Scientist: The target is a DUF4189 domain-containing protein from Acinetobacter.

Target sequence: MVWEMFRKVLGISILSVFSMSIYADQCFFANTKNNIQKCTIDEGFSAGTRKVVLNIANKEYLIAYEHCQNELSEQGCNKAEIQVNGGATLKAKSYLRNGQNKQMISDQQWSSSSFDCVKSLNNKVDICWN

Starting minibinder: QRRFLFGSSPEEYERAWEEFQERFRARARIVKRRYSDPEKARGALELFWHRHLGRGFEREKKERIEEVLQ

Backbone model:
Amino acid sequence: MVWEMFRKVLGISILSVFSMSIYADQCFFANTKNNIQKCTIDEGFSAGTRKVVLNIANKEYLIAYEHCQNELSEQGCNKAEIQVNGGATLKAKSYLRNGQNKQMISDQQWSSSSFDCVKSLNNKVDICWN
Amino acid sequence: QRRFLFGSSPEEYERAWEEFQERFRARARIVKRRYSDPEKARGALELFWHRHLGRGFEREKKERIEEVLQ
Repeated sequence: MVWEMFRKVLGISILSVFSMSIYADQCFFANTKNNIQKCTIDEGFSAGTRKVVLNIANKEYLIAYEHCQNELSEQGCNKAEIQVNGGATLKAKSYLRNGQNKQMISDQQWSSSSFDCVKSLNNKVDICWN
Repeated sequence: QRRFLFGSSPEEYERAWEEFQERFRARARIVKRRYSDPEKARGALELFWHRHLGRGFEREKKERIEEVLQ
């Protein structure tokens, strides 16, 4: 009886693990209604800079973070670039949003549930993911 | 969620990883001097790591942060 109860608890834990994995792929456009949409998120780095590829609404967003001379200072570096479907490079800034209410937050308010965001300087792209 | 380096060879990946580790250690020295509270130092280092590598290296992140904070 206790053995069977333990095995059923393990099965429930397996389902919880799957739910946690699915929870990690969320995207939205912050310059619209902020509705969560299905997306794929691929991350990497090369030459010391972070790269992110988002596939949302049949478009590919390539985000390249810039290397800043002052990254060892207290001031953060938020420069980035966005390319939509391999198009023109848009200069952008990175920022953060709360994972629950999607409101902008400071670096000090960041947590692992926060959204990473980039907004182009021309305001045409404002996209967040987690 | 998987993390990949686009177009990178294993040698380029290892070089980028070593370069990041040097920057992380340099950042850790600054953070430890700036914050006497270990939890504030940890938070600053976690954000620094996340901004460079994103998600997916959680074990390495935890180990390296503990290593520099003791």

All structures and outcomes here are predictions, untested by experiment.

What does the first step, Gln1→Arg/Glu46→Met/Gly54→Arg in the binder, do?

Colleague: Glu46 rests against target Trp110, while the loop residues Gln1 and Gly54 only graze the area around target Glu43. The variant ranks far lower than the start, which stays the running best. No reliable pose emerges, so contacts cannot show which edit is responsible.

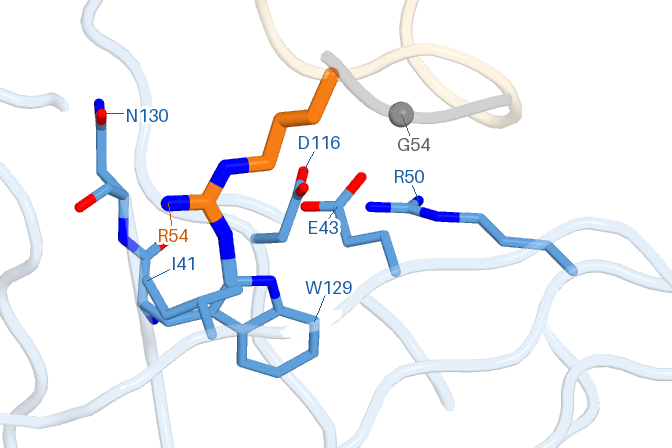
Gly54→Arg near target Glu43 and Arg50, with the old side chain gray, the new one orange and target residues blue. The close-ups each come from a single predicted structure, whose polar contacts are dashed; some don't hold up in repeat predictions, and the text doesn't count them.

Scientist: What about Arg23→Leu?

Colleague: Arg23, in the first helix, forms a salt bridge with target Glu71. Predicted affinity is about the same, and the edit is not kept. Leucine finds no steady partner, and binder Arg27 loses its hydrogen bond to target Ser73, so both interactions seem dispensable here.

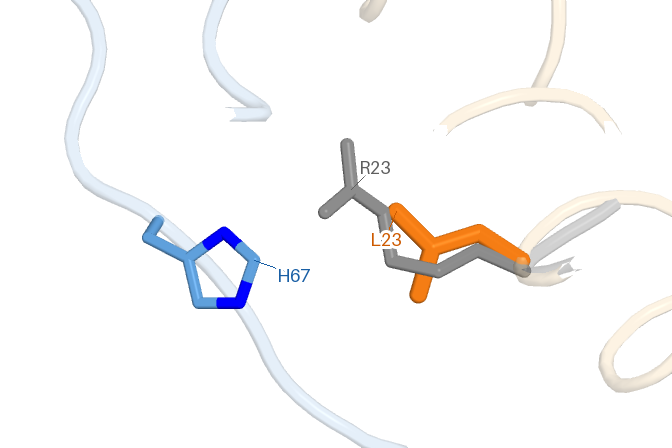
Arg23→Leu near target His67, with the old binder overlaid on the new pose.

Scientist: And Leu47→Ile?

Colleague: Leu47, in the second helix, lies against target Asp107 and Trp110. The ranking hardly moves, so leucine stays. Isoleucine covers the same residues, probably because it is just as large and similarly hydrophobic. A new hydrogen bond from binder Tyr35 to target Glu74 brings no evident gain.

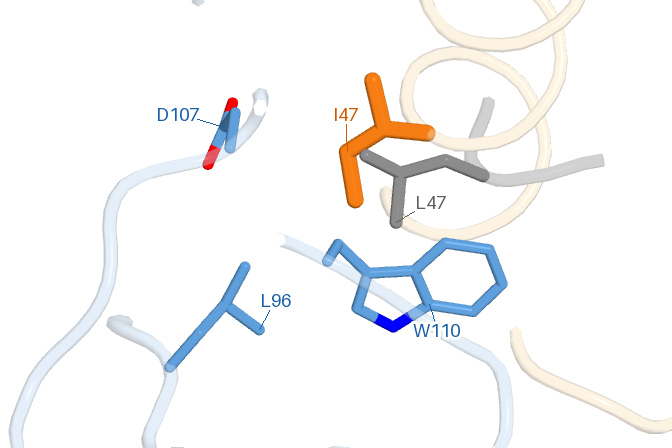
Leu47→Ile beside target Leu96, Asp107 and Trp110.

Scientist: How does Arg23→Pro/Ile30→Met/Gly54→Asn fare?

Colleague: Arg23 pairs with target Glu71, Ile30 touches target Leu72, and Gly54 skims target Glu43 and Arg50. This step is predicted to destabilize the complex. The binder shifts, Met30 meets target Glu71, and Asn54 meets target Glu43 and Gly44, while binder Arg55 loses its bonds to target Ser112 and Ser114. Pro23 has no steady contact and, lacking a backbone amide hydrogen, may distort the helix, though its effect is not isolated.

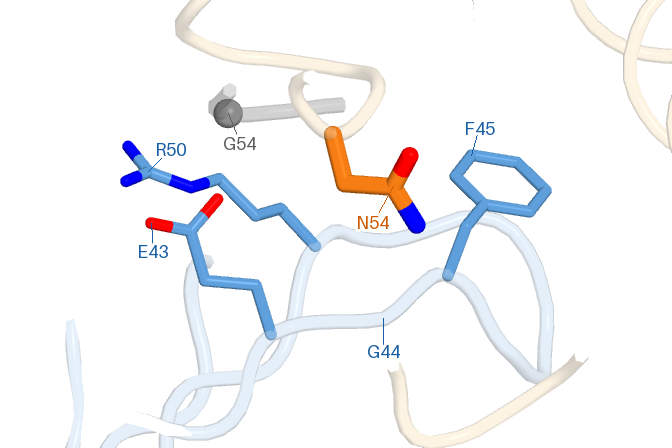
Gly54→Asn beside target Glu43, Gly44, Phe45 and Arg50.

Scientist: What happens with Arg3→Lys/Arg27→Glu/Gly54→Asn?

Colleague: Arg3, on the binder's strand, and Gly54 both brush target Glu43, and Arg27 hydrogen-bonds to the backbone of target Leu72 and Ser73. Predicted affinity is far lower. The binder cannot be placed with confidence. Glutamate cannot donate those bonds and might be repelled by target Glu71 and Glu74, but the other edits could contribute.

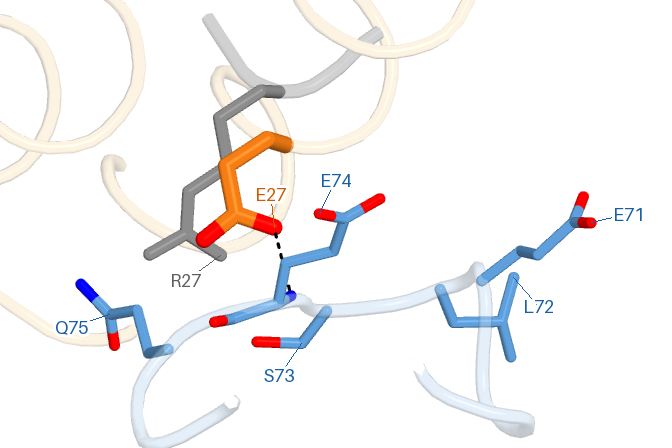
Arg27→Glu by the target loop from Glu71 to Gln75.

Scientist: And Gln1→Trp/Phe6→Ala/Leu53→Trp?

Colleague: Gln1 makes only glancing contacts, binder Phe6 sits on target Val53, and binder Leu53 on target Phe45. The design ranks lower. In a shifted pose, Trp1 makes a backbone hydrogen bond to target Asp25 and Trp53 still reaches Phe45, but Ala6 has no steady partner. Losing the ring at position 6 or adding bulk at 53 may be the cost.

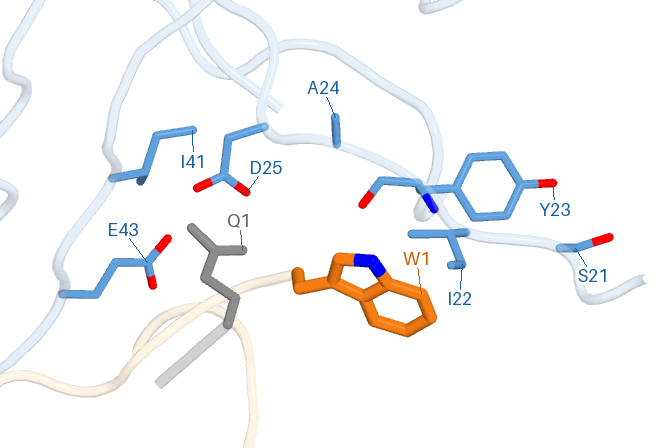
Gln1→Trp near target Ala24, Asp25, Ile41 and Glu43.

Scientist: What of Arg3→Lys/Phe6→Ala/Ala16→Phe/Leu47→Gly?

Colleague: On the target, Arg3 grazes Glu43, Phe6 touches Val53, Ala16 touches Phe45, and Leu47 covers Asp107 and Trp110. The variant is predicted to bind more weakly. The pose moves, with Lys3 engaging target Asp42 and Glu43 and Phe16 resting on Phe45, while Ala6 and Gly47 lose most of their contact. Stripping two hydrophobic side chains plausibly outweighs the gains, and glycine may loosen the helix.

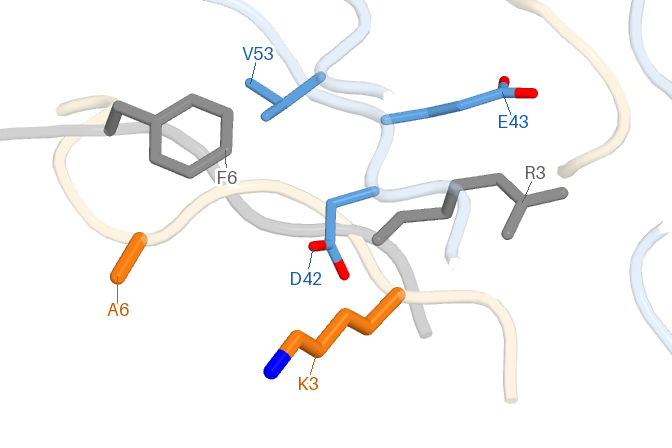
Arg3→Lys/Phe6→Ala with target Asp42, Glu43 and Val53.

Scientist: How about Leu47→Arg/Gly54→Asn/Arg55→Lys?

Colleague: Leu47 and Gly54 sit as before, and the loop residue Arg55 hydrogen-bonds to target Glu43 and the backbone of target Ser112 and Ser114. This ranks far lower, leaving the start as the running best. There is no trustworthy pose to explain it. Every variant replacing Gly54 has fallen, so the loop may need glycine's backbone freedom, but other edits always came along.

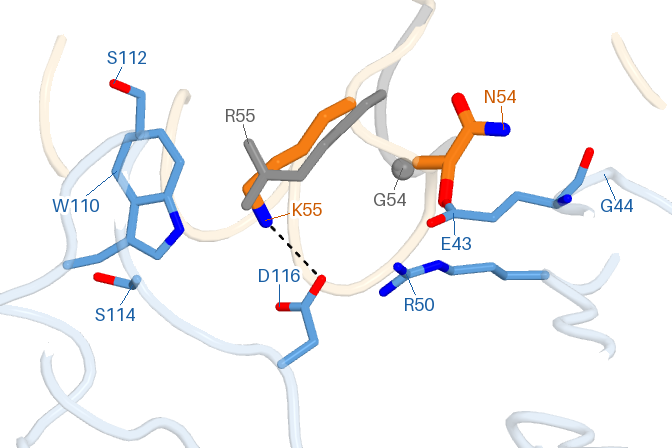
Arg55→Lys/Gly54→Asn near target Glu43, Ser112 and Ser114.

Scientist: What does Arg3→Glu/Phe6→Met/Arg51→Lys/Leu53→Phe do?

Colleague: Arg51 forms a salt bridge with target Asp107, while Arg3, Phe6 and Leu53 lie by target Glu43, Val53 and Phe45, respectively. Predicted affinity is essentially unchanged, and nothing is carried forward. Glu3 and Met6 lack steady contacts, but Lys51 keeps the bridge and Phe53 stays on Phe45. Preserving charge and hydrophobicity at those two sites may be enough.

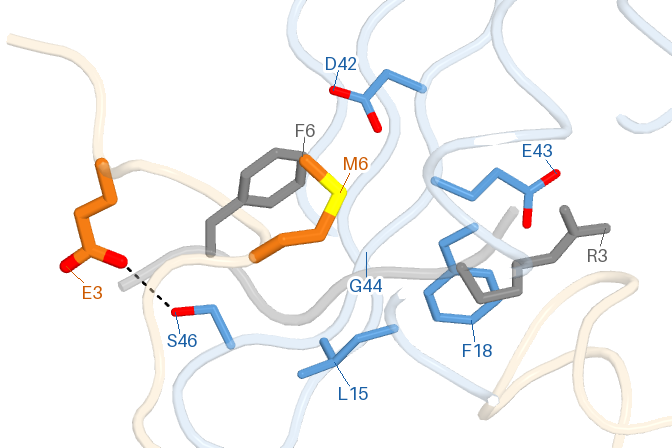
Phe6→Met/Arg3→Glu near target Leu15, Phe18, Asp42 and Glu43, with the old binder overlaid on the new pose.

Scientist: And Ala16→Glu alone?

Colleague: Ala16 sits in the first helix, against target Phe45. The edit is predicted to stabilize the complex, and this design becomes the running best. Glutamate stretches along target Phe45, Ser46 and Ala47 and hydrogen-bonds to the backbone of Ala47 and Gly48. Its carboxylate can accept bonds from backbone amides, as a methyl group cannot, which likely explains the gain.

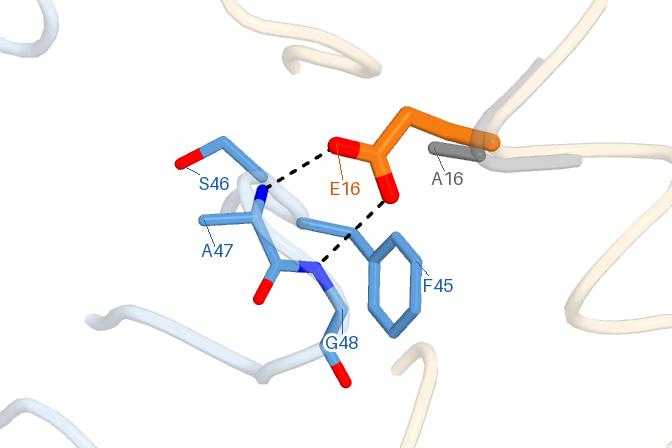
Ala16→Glu beside target Phe45 through Gly48, with the old binder overlaid on the new pose.

Scientist: From there, what does Arg51→Glu do?

Colleague: Arg51 is the partner of target Asp107. The design is predicted to bind far more weakly, so arginine stays. Glu51 puts one negative charge beside another, and the pose shifts. Since lysine was tolerated earlier, positive charge appears to be what matters.

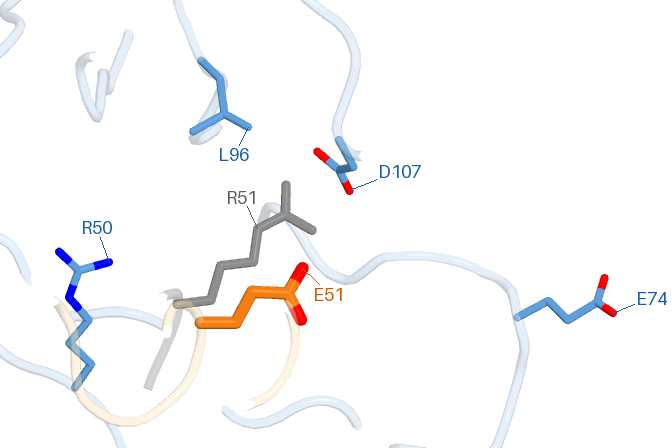
Arg51→Glu with target Asp107, Arg50, Glu74 and Leu96.

Scientist: What about Ala44→Val?

Colleague: Ala44, in the second helix, has no lasting contact with the target. The variant ranks about level and is not kept. Valine makes no steady contact either, which probably explains the indifference, despite small rearrangements elsewhere.

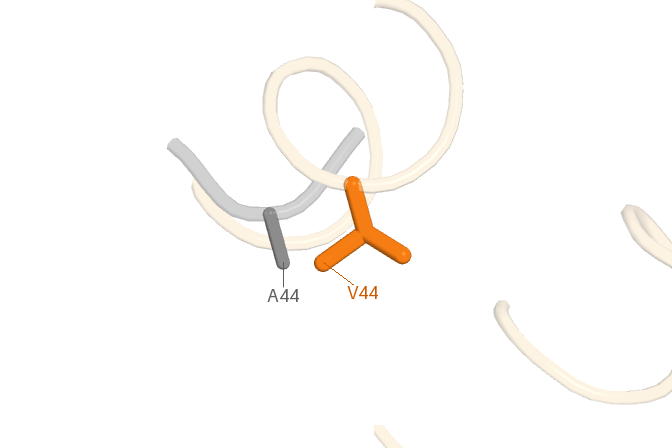
Ala44→Val, with no target residue near enough to draw.

Scientist: How does Arg27→Lys/Glu46→Arg/Arg55→Phe turn out?

Colleague: Arg27 now bonds to the backbone of target Leu72 and pairs with target Glu74. Glu46 touches target Trp110, and Arg55 bonds to the backbone of target Ser112 and Ser114. Predicted affinity is far higher, and all three edits enter the running best.

Lys27 lies against Leu72 and bonds to its backbone and that of target Ser73. Phe55 rests on Ser112, and Arg46 only skims Trp110. Binder Phe4, Phe20 and Arg34 also gain packing against target Gly44, Phe45 and Glu74. A closer overall fit may be responsible, perhaps helped by removing a negative charge near an acidic surface, but no single edit can take the credit.

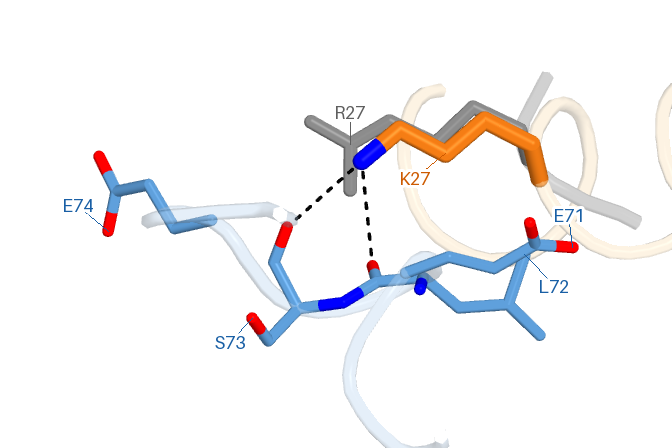
Arg27→Lys by target Glu71, Leu72, Ser73 and Glu74.

Scientist: And Leu5→Phe/Arg23→Leu/Arg51→Lys/Phe55→Thr?

Colleague: Leu5 pairs backbone to backbone with target Glu43 and Phe45. Arg23 contacts target Gly48, His67 and Glu71, Arg51 bridges to target Asp107, and Phe55 touches target Ser112. This design is predicted to bind more tightly and takes over as the running best.

Phe5 keeps the strand pairing and adds contact with the target's Phe6. Leu23 settles on target Glu71 and Leu72, Lys51 holds the bridge, and Thr55 hydrogen-bonds to Glu43, though binder Glu16 loses its bond to Gly48. Leu23 and Lys51 appeared earlier without benefit, which points tentatively to Phe5 or Thr55, but the background has changed since then.

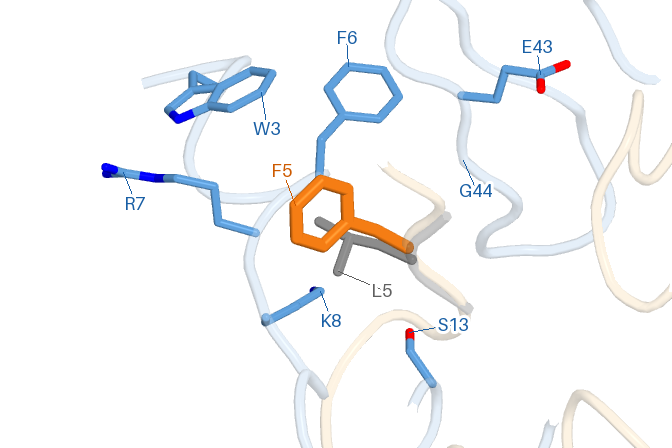
Leu5→Phe near target Trp3, Phe6, Glu43 and Gly44.

Scientist: What happens with Phe4→Asp?

Colleague: Phe4, on the binder's strand, lies over target Glu43 and Gly44. The edit is predicted to destabilize the complex greatly. Asp4 makes a backbone hydrogen bond with Glu43, but the pose shifts and binder Arg2 loses its salt bridge to that residue. Glycine leaves a flat patch that a ring can cover, and aspartate probably forfeits this while adding charge repulsion.

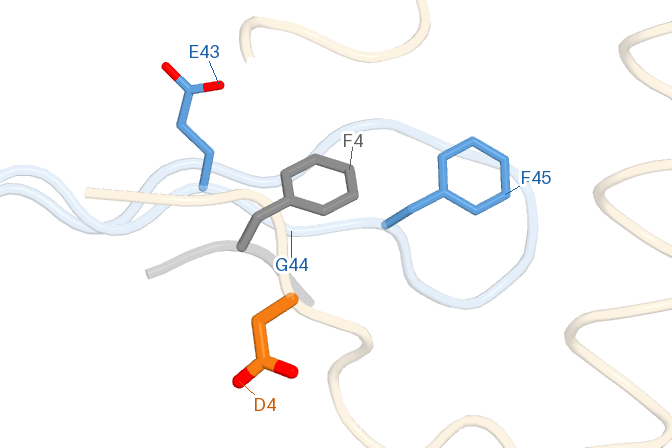
Phe4→Asp beside target Glu43, Gly44 and Phe45.

Scientist: What of Ser8→Trp/His50→Leu/Thr55→Gln?

Colleague: Ser8, in a loop, grazes target Ser46 and Ala47. His50 nestles against target Trp110 and hydrogen-bonds to target Asp116, and Thr55 bonds to target Glu43. The variant ranks far lower. No dependable pose is found, so the cause is uncertain, although leucine's side chain could not replace the histidine's hydrogen bond.

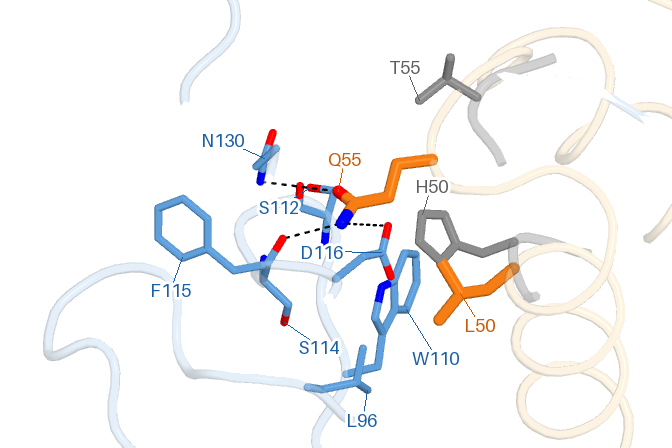
Thr55→Gln/His50→Leu near target Trp110, Ser112, Ser114 and Asp116.

Scientist: How about Ser8→Phe/Glu16→Leu/Phe57→Thr?

Colleague: Ser8 has those light contacts, Glu16 bonds to the backbone of target Ala47, and the loop residue Phe57 has no steady partner. Predicted affinity is much lower. The binder shifts, with Phe8 spanning target Phe45 to Ala47 and Leu16 touching Phe45, while binder Phe20 and His52 lose hold of that ring. The new side chains may displace useful packing, and leucine cannot make glutamate's bond, but these effects are not separated.

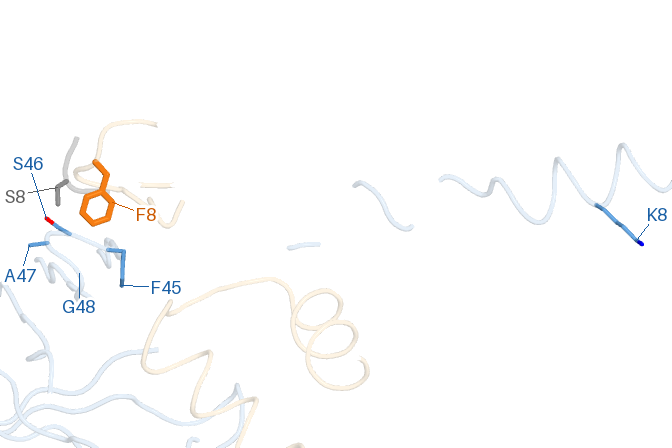
Ser8→Phe near target Phe45, Ser46 and Ala47.

Scientist: And Phe4→Gln?

Colleague: This again replaces the ring over target Glu43 and Gly44. The design is predicted to bind far more weakly. Gln4 hydrogen-bonds to Glu43 but does not cover Gly44, and binder Thr55 loses its packing against Glu43. Because neutral glutamine also fares poorly, loss of the ring explains the two results better than charge alone.

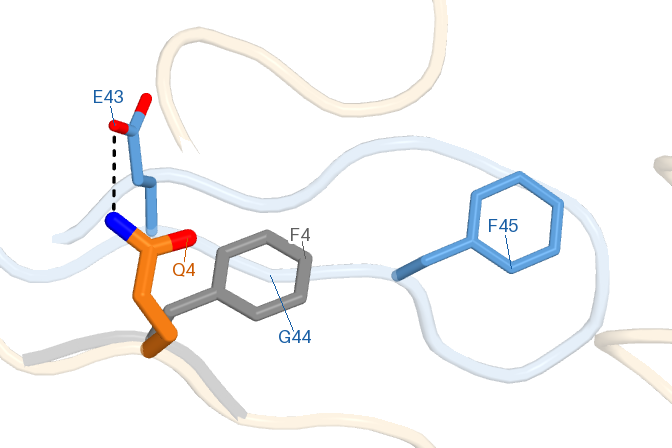
Phe4→Gln beside target Glu43, Gly44 and Phe45.

Scientist: Which design is best overall?

Colleague: The one carrying Leu5→Phe/Ala16→Glu/Arg23→Leu/Arg27→Lys/Glu46→Arg/Arg51→Lys/Arg55→Thr. It ranks far higher than the start, and its interface is predicted with confidence.

Final sequence: QRRFFFGSSPEEYEREWEEFQELFRAKARIVKRRYSDPEKARGALRLFWHKHLGTGFEREKKERIEEVLQ

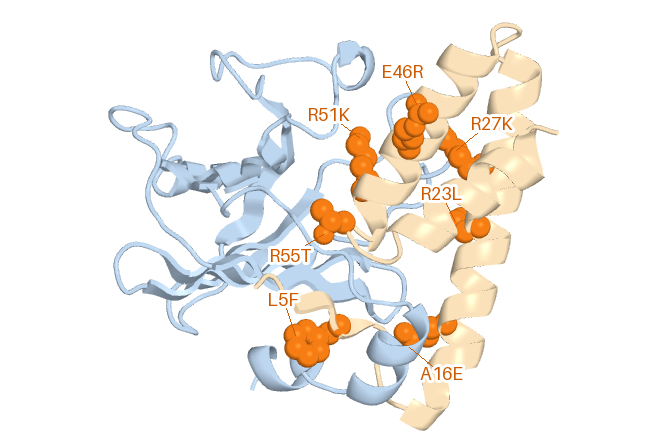
The whole final complex, with the target pale blue, the binder pale orange and side chains that differ from the start as orange spheres.

Scientist: So what does this target want from a binder?

Colleague: The predictions favor a strand that pairs with target Glu43 through Phe45, with phenylalanine at binder position 4 covering target Gly44. They also favor glutamate at 16, to accept a bond from the backbone of target Ala47, and a positive charge at 51, facing target Asp107. Single edits support all three side-chain choices.

With less direct evidence, they favor binder Phe6, Phe20, His52 and Leu53 around target Phe45, and binder Phe5 against target Phe6. Target Leu72 suits hydrophobic neighbors at binder positions 23, 26, 30 and 48, with Lys27 bonding to its backbone. Target Trp110 suits leucine or isoleucine at 47, alongside binder His50, which also bonds to target Asp116. Binder Thr55 supplies hydrogen bonds to target Glu43.

The predictions argue against small or flexible polar replacements at 4 and a negative charge at 51. More tentatively, since these edits came in groups, they discourage proline at 23, glutamate at 27, trimming positions 6 and 47, and replacing His50 or Gly54.